Engineer: What are the two starting sequences?

Analyst: The target is a zinc-finger-containing protein from Luteimonas, possibly one domain of it: MRLRRRRRPVRTRRERERAIPRVACPYCCRPAALLHSQSRGYPYPANWGPAWKCATCDACIRCYAGSERPLGSLANAETREWRRRAHAALDAFWRDGGMSRSAAYRWMAKAMGLTKAEAHIGRMDPEACRQLIELIGRRER
The starting binder is a nanobody of 115 residues: QVQLVESGGGLVQAGGSLRLSCAASGFTLRFNVMYWYRQAPGKEREWVAAISGYGGRTEYADSVKGRFTISRDNAKNTVYLQMNSLKPEDTAVYYCYVNFLGPYWGQGTQVTVSA

Structure prediction before any mutation:
Amino acid sequence: MRLRRRRRPVRTRRERERAIPRVACPYCCRPAALLHSQSRGYPYPANWGPAWKCATCDACIRCYAGSERPLGSLANAETREWRRRAHAALDAFWRDGGMSRSAAYRWMAKAMGLTKAEAHIGRMDPEACRQLIELIGRRER
Amino acid sequence: QVQLVESGGGLVQAGGSLRLSCAASGFTLRFNVMYWYRQAPGKEREWVAAISGYGGRTEYADSVKGRFTISRDNAKNTVYLQMNSLKPEDTAVYYCYVNFLGPYWGQGTQVTVSA
Repeated sequence: MRLRRRRRPVRTRRERERAIPRVACPYCCRPAALLHSQSRGYPYPANWGPAWKCATCDACIRCYAGSERPLGSLANAETREWRRRAHAALDAFWRDGGMSRSAAYRWMAKAMGLTKAEAHIGRMDPEACRQLIELIGRRER
Repeated sequence: QVQLVESGGGLVQAGGSLRLSCAASGFTLRFNVMYWYRQAPGKEREWVAAISGYGGRTEYADSVKGRFTISRDNAKNTVYLQMNSLKPEDTAVYYCYVNFLGPYWGQGTQVTVSA
């Protein structure tokens, strides 16, 4: 079945601001704010580029270089710490295991029941990060 | 491929209830904020409810607070909208929405509330 293309509405500024968020906070569901290094509340060192932030939830995420596209989902401090640990574990796993980085990511996707597009530590919550670390620790050789 | 399929709409008298479902495929509901929107004839599409990717946090438009409940079942990869105390002004096409590496909408399901 072929889906019908959505109508693009002509709206006031206020209606556009209440429409579909470009990036949502995964904690409160409200739109995140796009910040630049000069913006009030910018959460990174000045040379790290644009960021998305939810001030209410104290959650943030960086963007790809030269872009407003987020690297993943917004993360509060707990989620950021778990993502750091998960990255470290995965990096050690493929470096020490004699596999390519891409092979490690394919393994991660399969082991966690995620699609290739979903298999991204930058989108994981703390429980998913914990699961990944545990799975890596169980990889008997 | 990401796909959202709504169901459960229909004709109901004012004061009645309906439960809408949004079956998702091509991505896991886990980690993603899921939304319900609606569009009444002659009006702009408006946000109705949202549920967080984790923690179960829910948010509602003022016009539906206390009457509508959004929920999810991650095992069935399905989001629900329980609509109680329905009013004629709730008449609309209801859409499920997710932004997962880009925007995705379902085809919508019609809800008609008669006086």
Numbering runs sequentially along each chain, not by an antibody scheme. Every structure and every outcome we discuss is a model's prediction, and nothing here is measured in a laboratory.

Engineer: Where does the nanobody sit?

Analyst: In the model, it covers a target loop running from A19 to C29, plus helical and loop residues between L114 and A128. Binder Y37, Y97 and W105 pack on target I20, while Y35 packs on P21. CDR2 faces P26 to C29. CDR1 and CDR3 reach the second patch, where binder R30 forms a salt bridge with target D125 and F100 packs on A117 and E118.

Engineer: Start in CDR2, with A50Y. What does the alanine do?

Analyst: A50 is a small side chain packing on target C29. The Y50 variant scores far below the starting design, so A50 stays. The model finds no placement it trusts for this variant, so there are no new contacts to read. The likely problem is size: a large aromatic ring replaces a single methyl group where the binder already lies against the target.

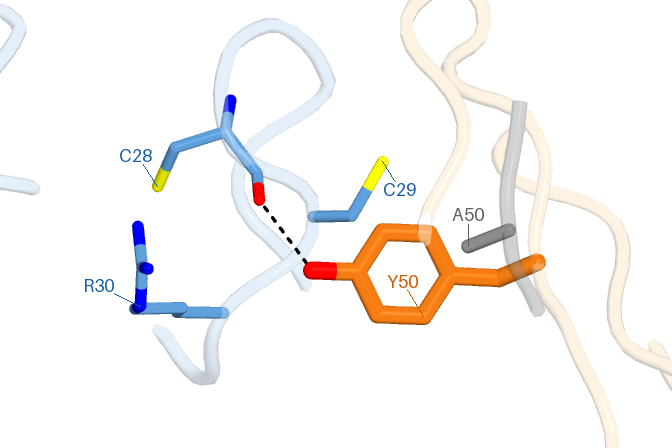
Close-up of A50Y with target residues C28, C29 and R30 in blue, the old side chain in gray and the new one in orange. Each close-up shows one of several predicted models, with close polar atoms joined by dashes; the description keeps to bonds found in a majority of the models.

Engineer: Now CDR3, with L101W. What does the leucine touch?

Analyst: L101 packs on target A117. With tryptophan there, the variant scores level with the current lead, and the substitution is not carried forward. W101 packs on L71, H120 and R123, and its side chain hydrogen-bonds to the backbone of A117. Those extra contacts bring no predicted gain, and the contacts alone don't say why.

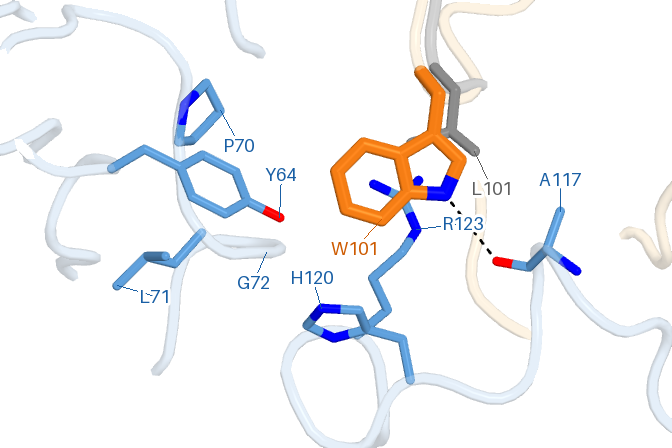
Close-up of L101W with target residues including L71, A117, H120 and R123.

Engineer: Back to CDR2 for G55T. Does the glycine contribute anything?

Analyst: It has no side chain and makes no steady contact with the target. The variant is superior by the score, and G55T enters the current lead. T55 now packs on target Y27. Elsewhere, binder Y35 gains packing on A24, and Y97 gains both packing on P21 and a hydrogen bond to its backbone. A plausible reason is that threonine gives Y27 a surface that glycine cannot.

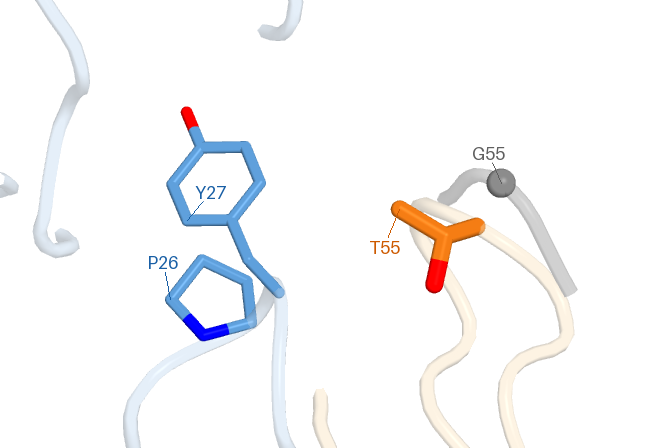
Close-up of G55T with target residues P26 and Y27.

Engineer: In CDR1, consider T28P. What is at stake?

Analyst: T28 hydrogen-bonds to target E118 through both its backbone and its side chain. The proline variant is predicted to bind more weakly, so T28 remains. P28 still packs on E118, but both hydrogen bonds are gone, and binder F100 loses its packing on E118 too. Proline's side chain has no polar group to offer the glutamate, which probably contributes.

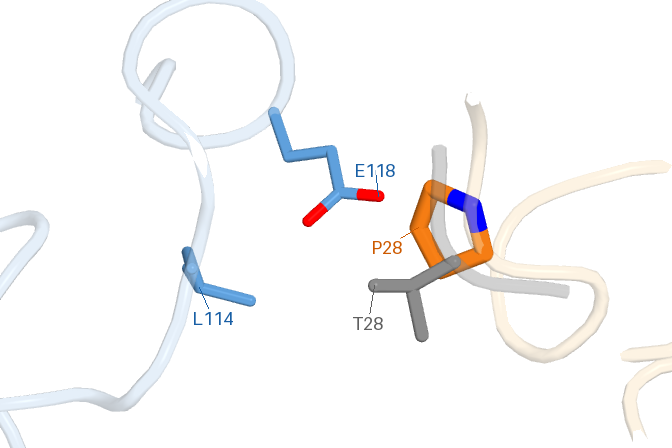
Close-up of T28P with target residues L114 and E118.

Engineer: What about Y54F, which only removes a hydroxyl?

Analyst: Y54, in CDR2, packs on target P26 and D125, and its hydroxyl has no listed partner. Here the variant scores above the current lead and replaces it. F54 keeps both contacts and adds M124, while neighboring T55 gains a side-chain hydrogen bond to the backbone of P26. The less polar ring probably suits P26 and M124 better.

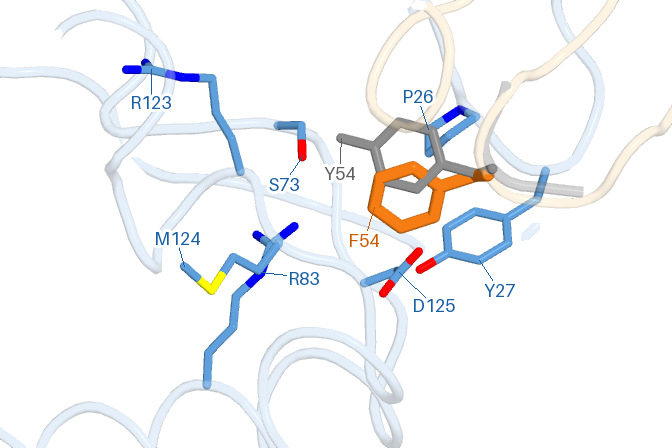
Close-up of Y54F with target residues including P26, M124 and D125.

Engineer: Then F100L, swapping one hydrophobic side chain for another in CDR3?

Analyst: F100 packs on target A117 and E118. By the score, the leucine variant is far inferior, and F100 is kept. L100 loses both neighbors and only grazes R123, while binder F31 loses its packing on D125. Leucine is smaller and has no aromatic ring, so it probably fills this spot poorly.

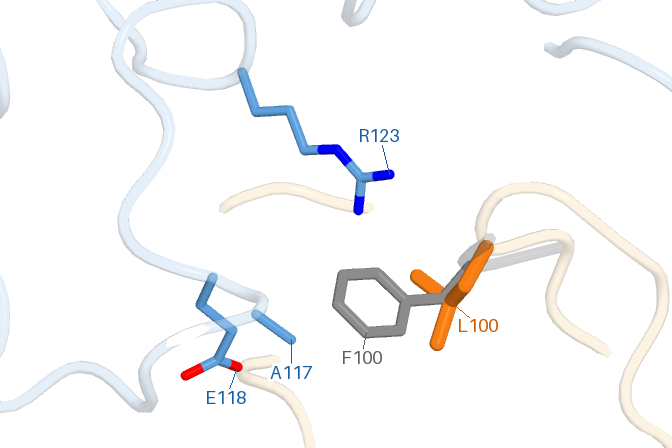
Close-up of F100L with target residues A117, E118 and R123.

Engineer: V33I adds just one carbon in CDR1. What does the valine hold?

Analyst: It packs on target A24, P26 and C29. The variant and the current lead are hard to separate by the score, so V33 stays. I33 keeps all three contacts. Around it, binder R30 gains packing on A128, but Y35 loses A24, R57 loses C29, and Y97 loses its hydrogen bond to the backbone of P21. So similar a side chain would be expected to change little.

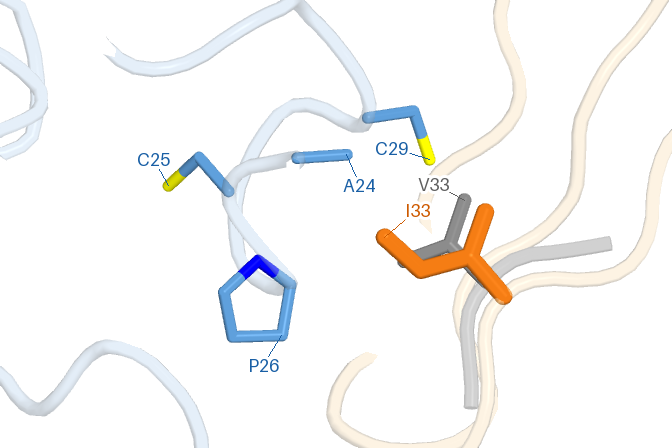
Close-up of V33I with target residues A24, C25, P26 and C29.

Engineer: S52W puts a large ring in the middle of CDR2. What does the serine do?

Analyst: Its side chain hydrogen-bonds to the backbone of target P26. The tryptophan variant is predicted to bind much more weakly, and it is dropped. The model cannot settle on a reliable placement, so any contacts for W52 would be guesswork. Bulk is the likely culprit, since serine is small and sits close to the target loop.

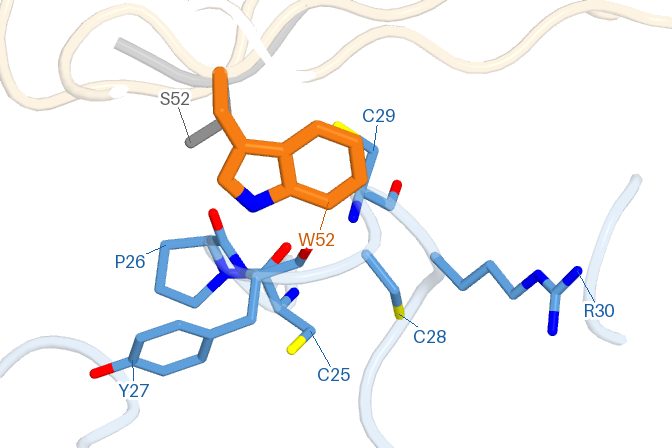
Close-up of S52W, with the variant laid onto the earlier design's pose, and target residues including P26, Y27 and C28.

Engineer: And N99W, in CDR3?

Analyst: N99 uses its side chain to hydrogen-bond to the backbone of target R22. The variant scores below the current lead, which keeps its asparagine. Yet W99 retains that hydrogen bond and also packs on R22. Among other shifts, binder Y35 loses its packing on A24. The local contacts don't explain the drop; the added bulk may cost something they don't show.

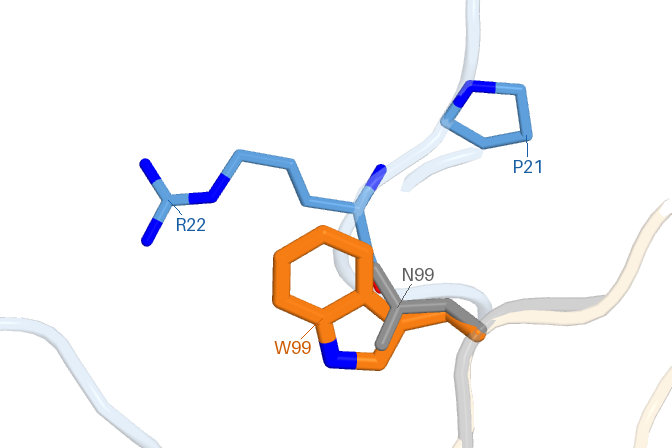
Close-up of N99W with target residues P21 and R22.

Engineer: Return to position 101 with L101E. What does the leucine touch in the current lead?

Analyst: Only light contact with target A117 and R123. Glutamate leaves the score essentially unchanged, so the substitution is not adopted. E101 packs on R123 and forms a salt bridge with it, as opposite charges should allow. That visible gain earns no predicted improvement, perhaps because this spot contributes little.

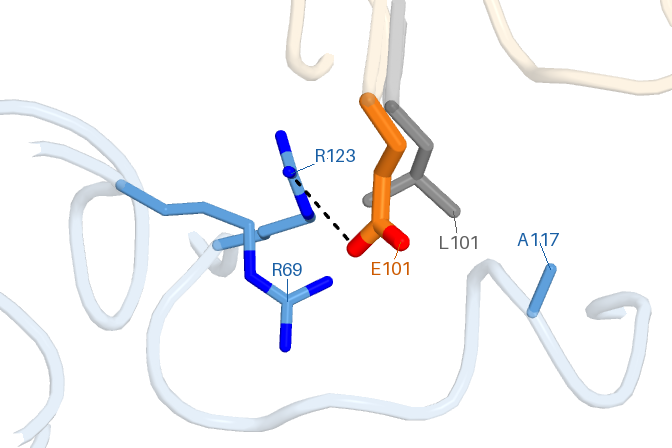
Close-up of L101E with target residues R69, A117 and R123.

Engineer: F31R places a positive charge in CDR1, near target D125. What does the phenylalanine do there?

Analyst: F31 packs on target L114, M124, D125 and A128. The arginine variant falls far below the current lead, and F31 stays. R31 makes only glancing contact with L114, R123, D125 and A128, and forms no salt bridge with D125. Binder F54 also loses M124. The likely cost is the lost hydrophobic ring.

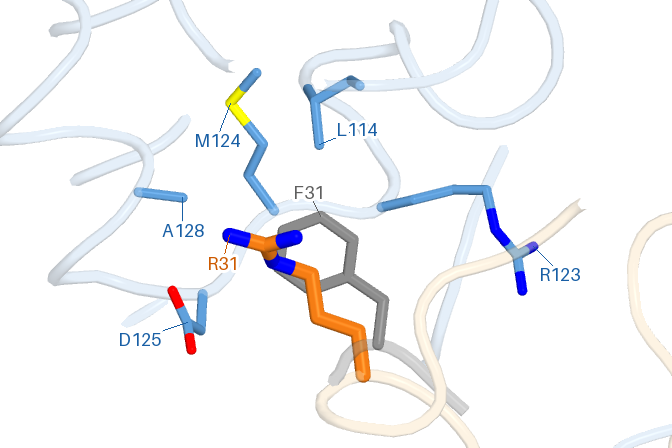
Close-up of F31R with target residues L114, R123, M124, D125 and A128.

Engineer: With F54 in the current lead, what about F54L?

Analyst: F54 packs on target P26, M124 and D125. The leucine variant is inferior by the score, so the phenylalanine is kept. L54 holds P26 and D125 and picks up Y27, but loses M124; nearby, F31 also loses M124 and V33 loses P26. Leucine is hydrophobic too, so the missing aromatic ring probably matters.

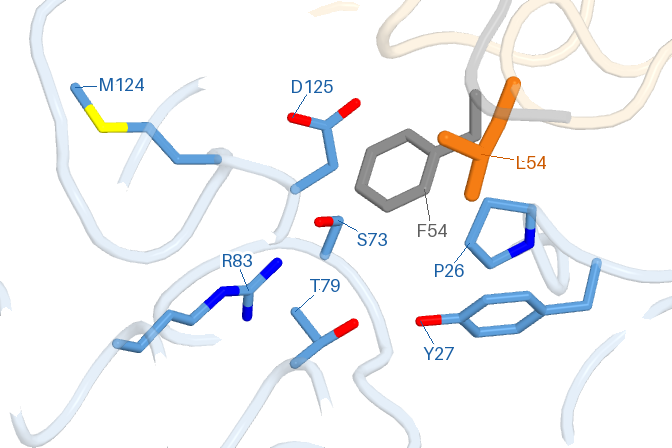
Close-up of F54L with target residues including P26, Y27, M124 and D125.

Engineer: V33W goes much larger than isoleucine. Same contacts at stake?

Analyst: Yes, V33 packs on target A24, P26 and C29. The tryptophan variant is far inferior by the score, and V33 remains. The model gives no dependable placement for it. One extra carbon is tolerated here, whereas a double ring is probably too big.

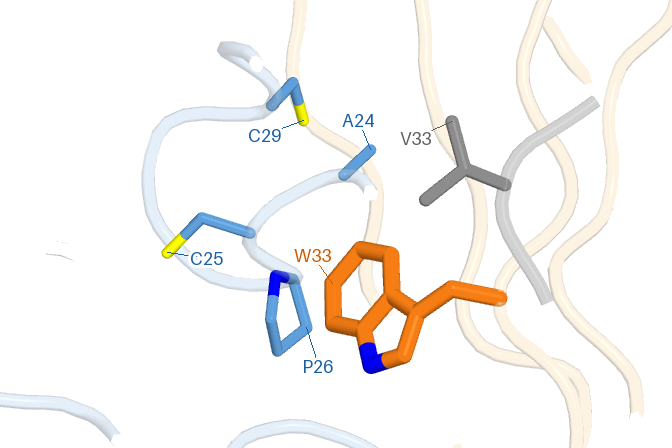
Close-up of V33W with target residues A24, C25, P26 and C29.

Engineer: Try L101T, a smaller and more polar choice?

Analyst: L101 still touches target A117 and R123 only lightly. The variant is predicted to bind about as tightly as the current lead, which stays unchanged. T101 merely brushes R123. With so little contact before or after, a small effect is unsurprising.

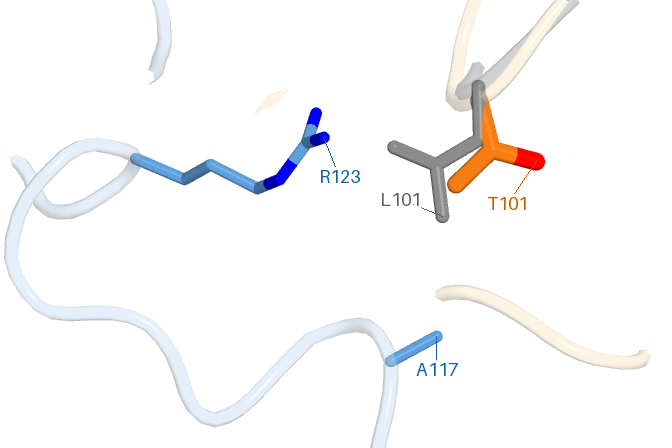
Close-up of L101T with target residues A117 and R123.

Engineer: S52A removes the serine hydroxyl. What would be given up?

Analyst: The side-chain hydrogen bond to the backbone of target P26. The variant is predicted to bind more tightly, and S52A joins the current lead. A52 packs on Y27 and C28. Binder F54 gains a backbone-to-backbone hydrogen bond with P26, and E44 gains a salt bridge with R11, although V33 loses P26 and Y35 loses A24. A small nonpolar side chain may simply suit this close contact better.

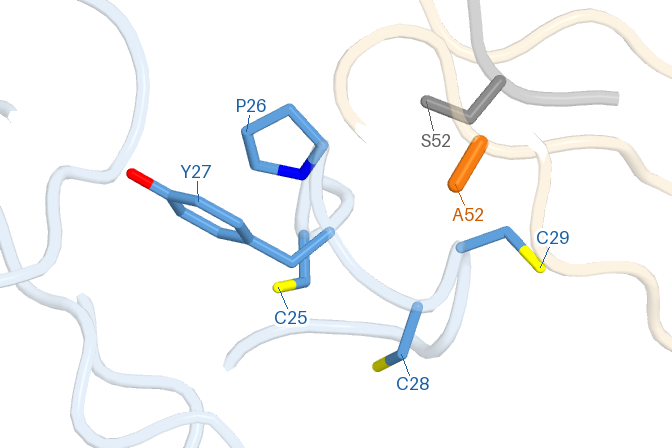
Close-up of S52A with target residues C25, P26, Y27, C28 and C29.

Engineer: N99D keeps the size of asparagine but adds a negative charge. What happens to R22?

Analyst: N99's side chain hydrogen-bonds to the backbone of target R22. The variant shows no meaningful difference by the score, so N99 stays. D99 loses that hydrogen bond and lightly touches P21 and R22. The bond therefore seems not to be decisive, and similar size may be why aspartate is tolerated.

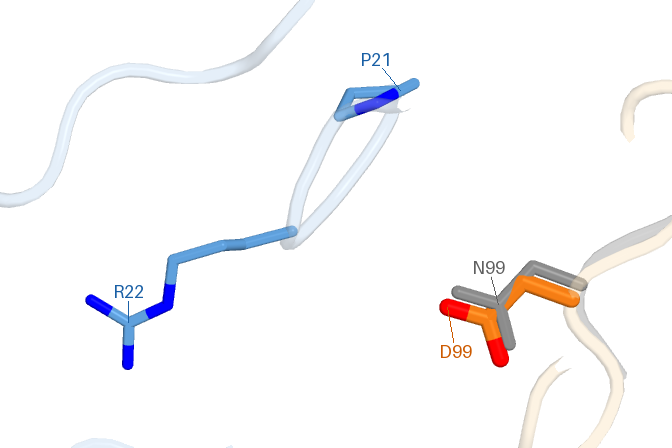
Close-up of N99D with target residues P21 and R22.

Engineer: And L101D, one carbon shorter than glutamate?

Analyst: L101 now packs on target R123. The aspartate variant scores below the current lead and is not carried forward. D101 makes no steady contact with the target. Its shorter side chain probably leaves the charge without the partner that glutamate finds in R123.

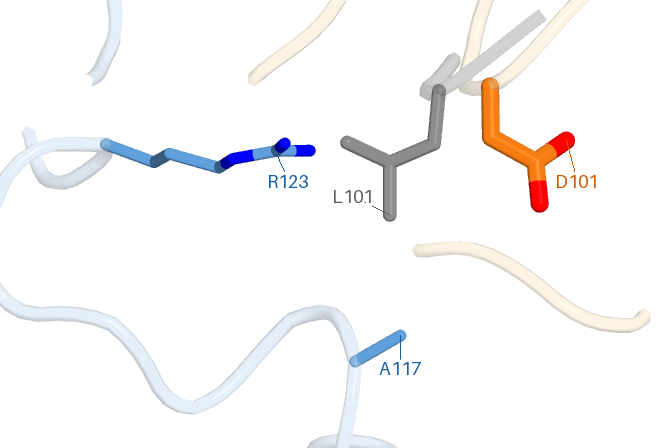
Close-up of L101D with target residues A117 and R123.

Engineer: Which design stands as the overall best?

Analyst: The one combining G55T, Y54F and S52A, predicted to be far better than the start: QVQLVESGGGLVQAGGSLRLSCAASGFTLRFNVMYWYRQAPGKEREWVAAIAGFTGRTEYADSVKGRFTISRDNAKNTVYLQMNSLKPEDTAVYYCYVNFLGPYWGQGTQVTVSA

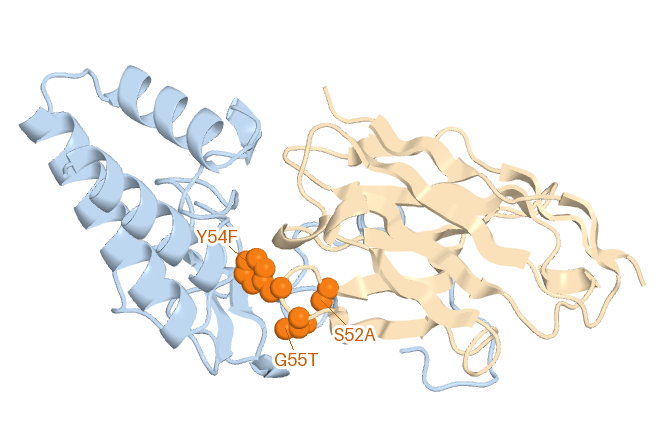
The whole final complex, with the target in pale blue, the binder in pale orange, and the side chains that differ from the start as orange spheres.

Engineer: So what does this target want from a binder?

Analyst: The predictions favor a close-fitting CDR2 over target P26 to C29. Position 50 is best left small, since tyrosine fails there. Position 52 favors alanine over serine and rejects tryptophan. Position 54 wants an aromatic ring, with phenylalanine ahead of both tyrosine and leucine. Threonine beats glycine at position 55, the only alternative tried.

In CDR1, V33 can become isoleucine but not tryptophan. F31 should stay aromatic rather than become arginine, and T28 is better than proline beside target E118. In CDR3, F100 is preferred to leucine against A117 and E118. Position 99 accepts asparagine or aspartate, but not tryptophan.

Position 101 is permissive: leucine, tryptophan, glutamate and threonine score alike, and only aspartate does worse. It is a poor place to expect gains.

Binder Y35, Y37, Y97 and W105 cover target I20 and P21, R30 pairs with D125, and E44 pairs with R11. None of these is varied, so keeping them is a sensible default, not a tested rule. Above all, avoid bulk where CDR2 and V33 meet the target loop, and don't assume that an added contact means a better score.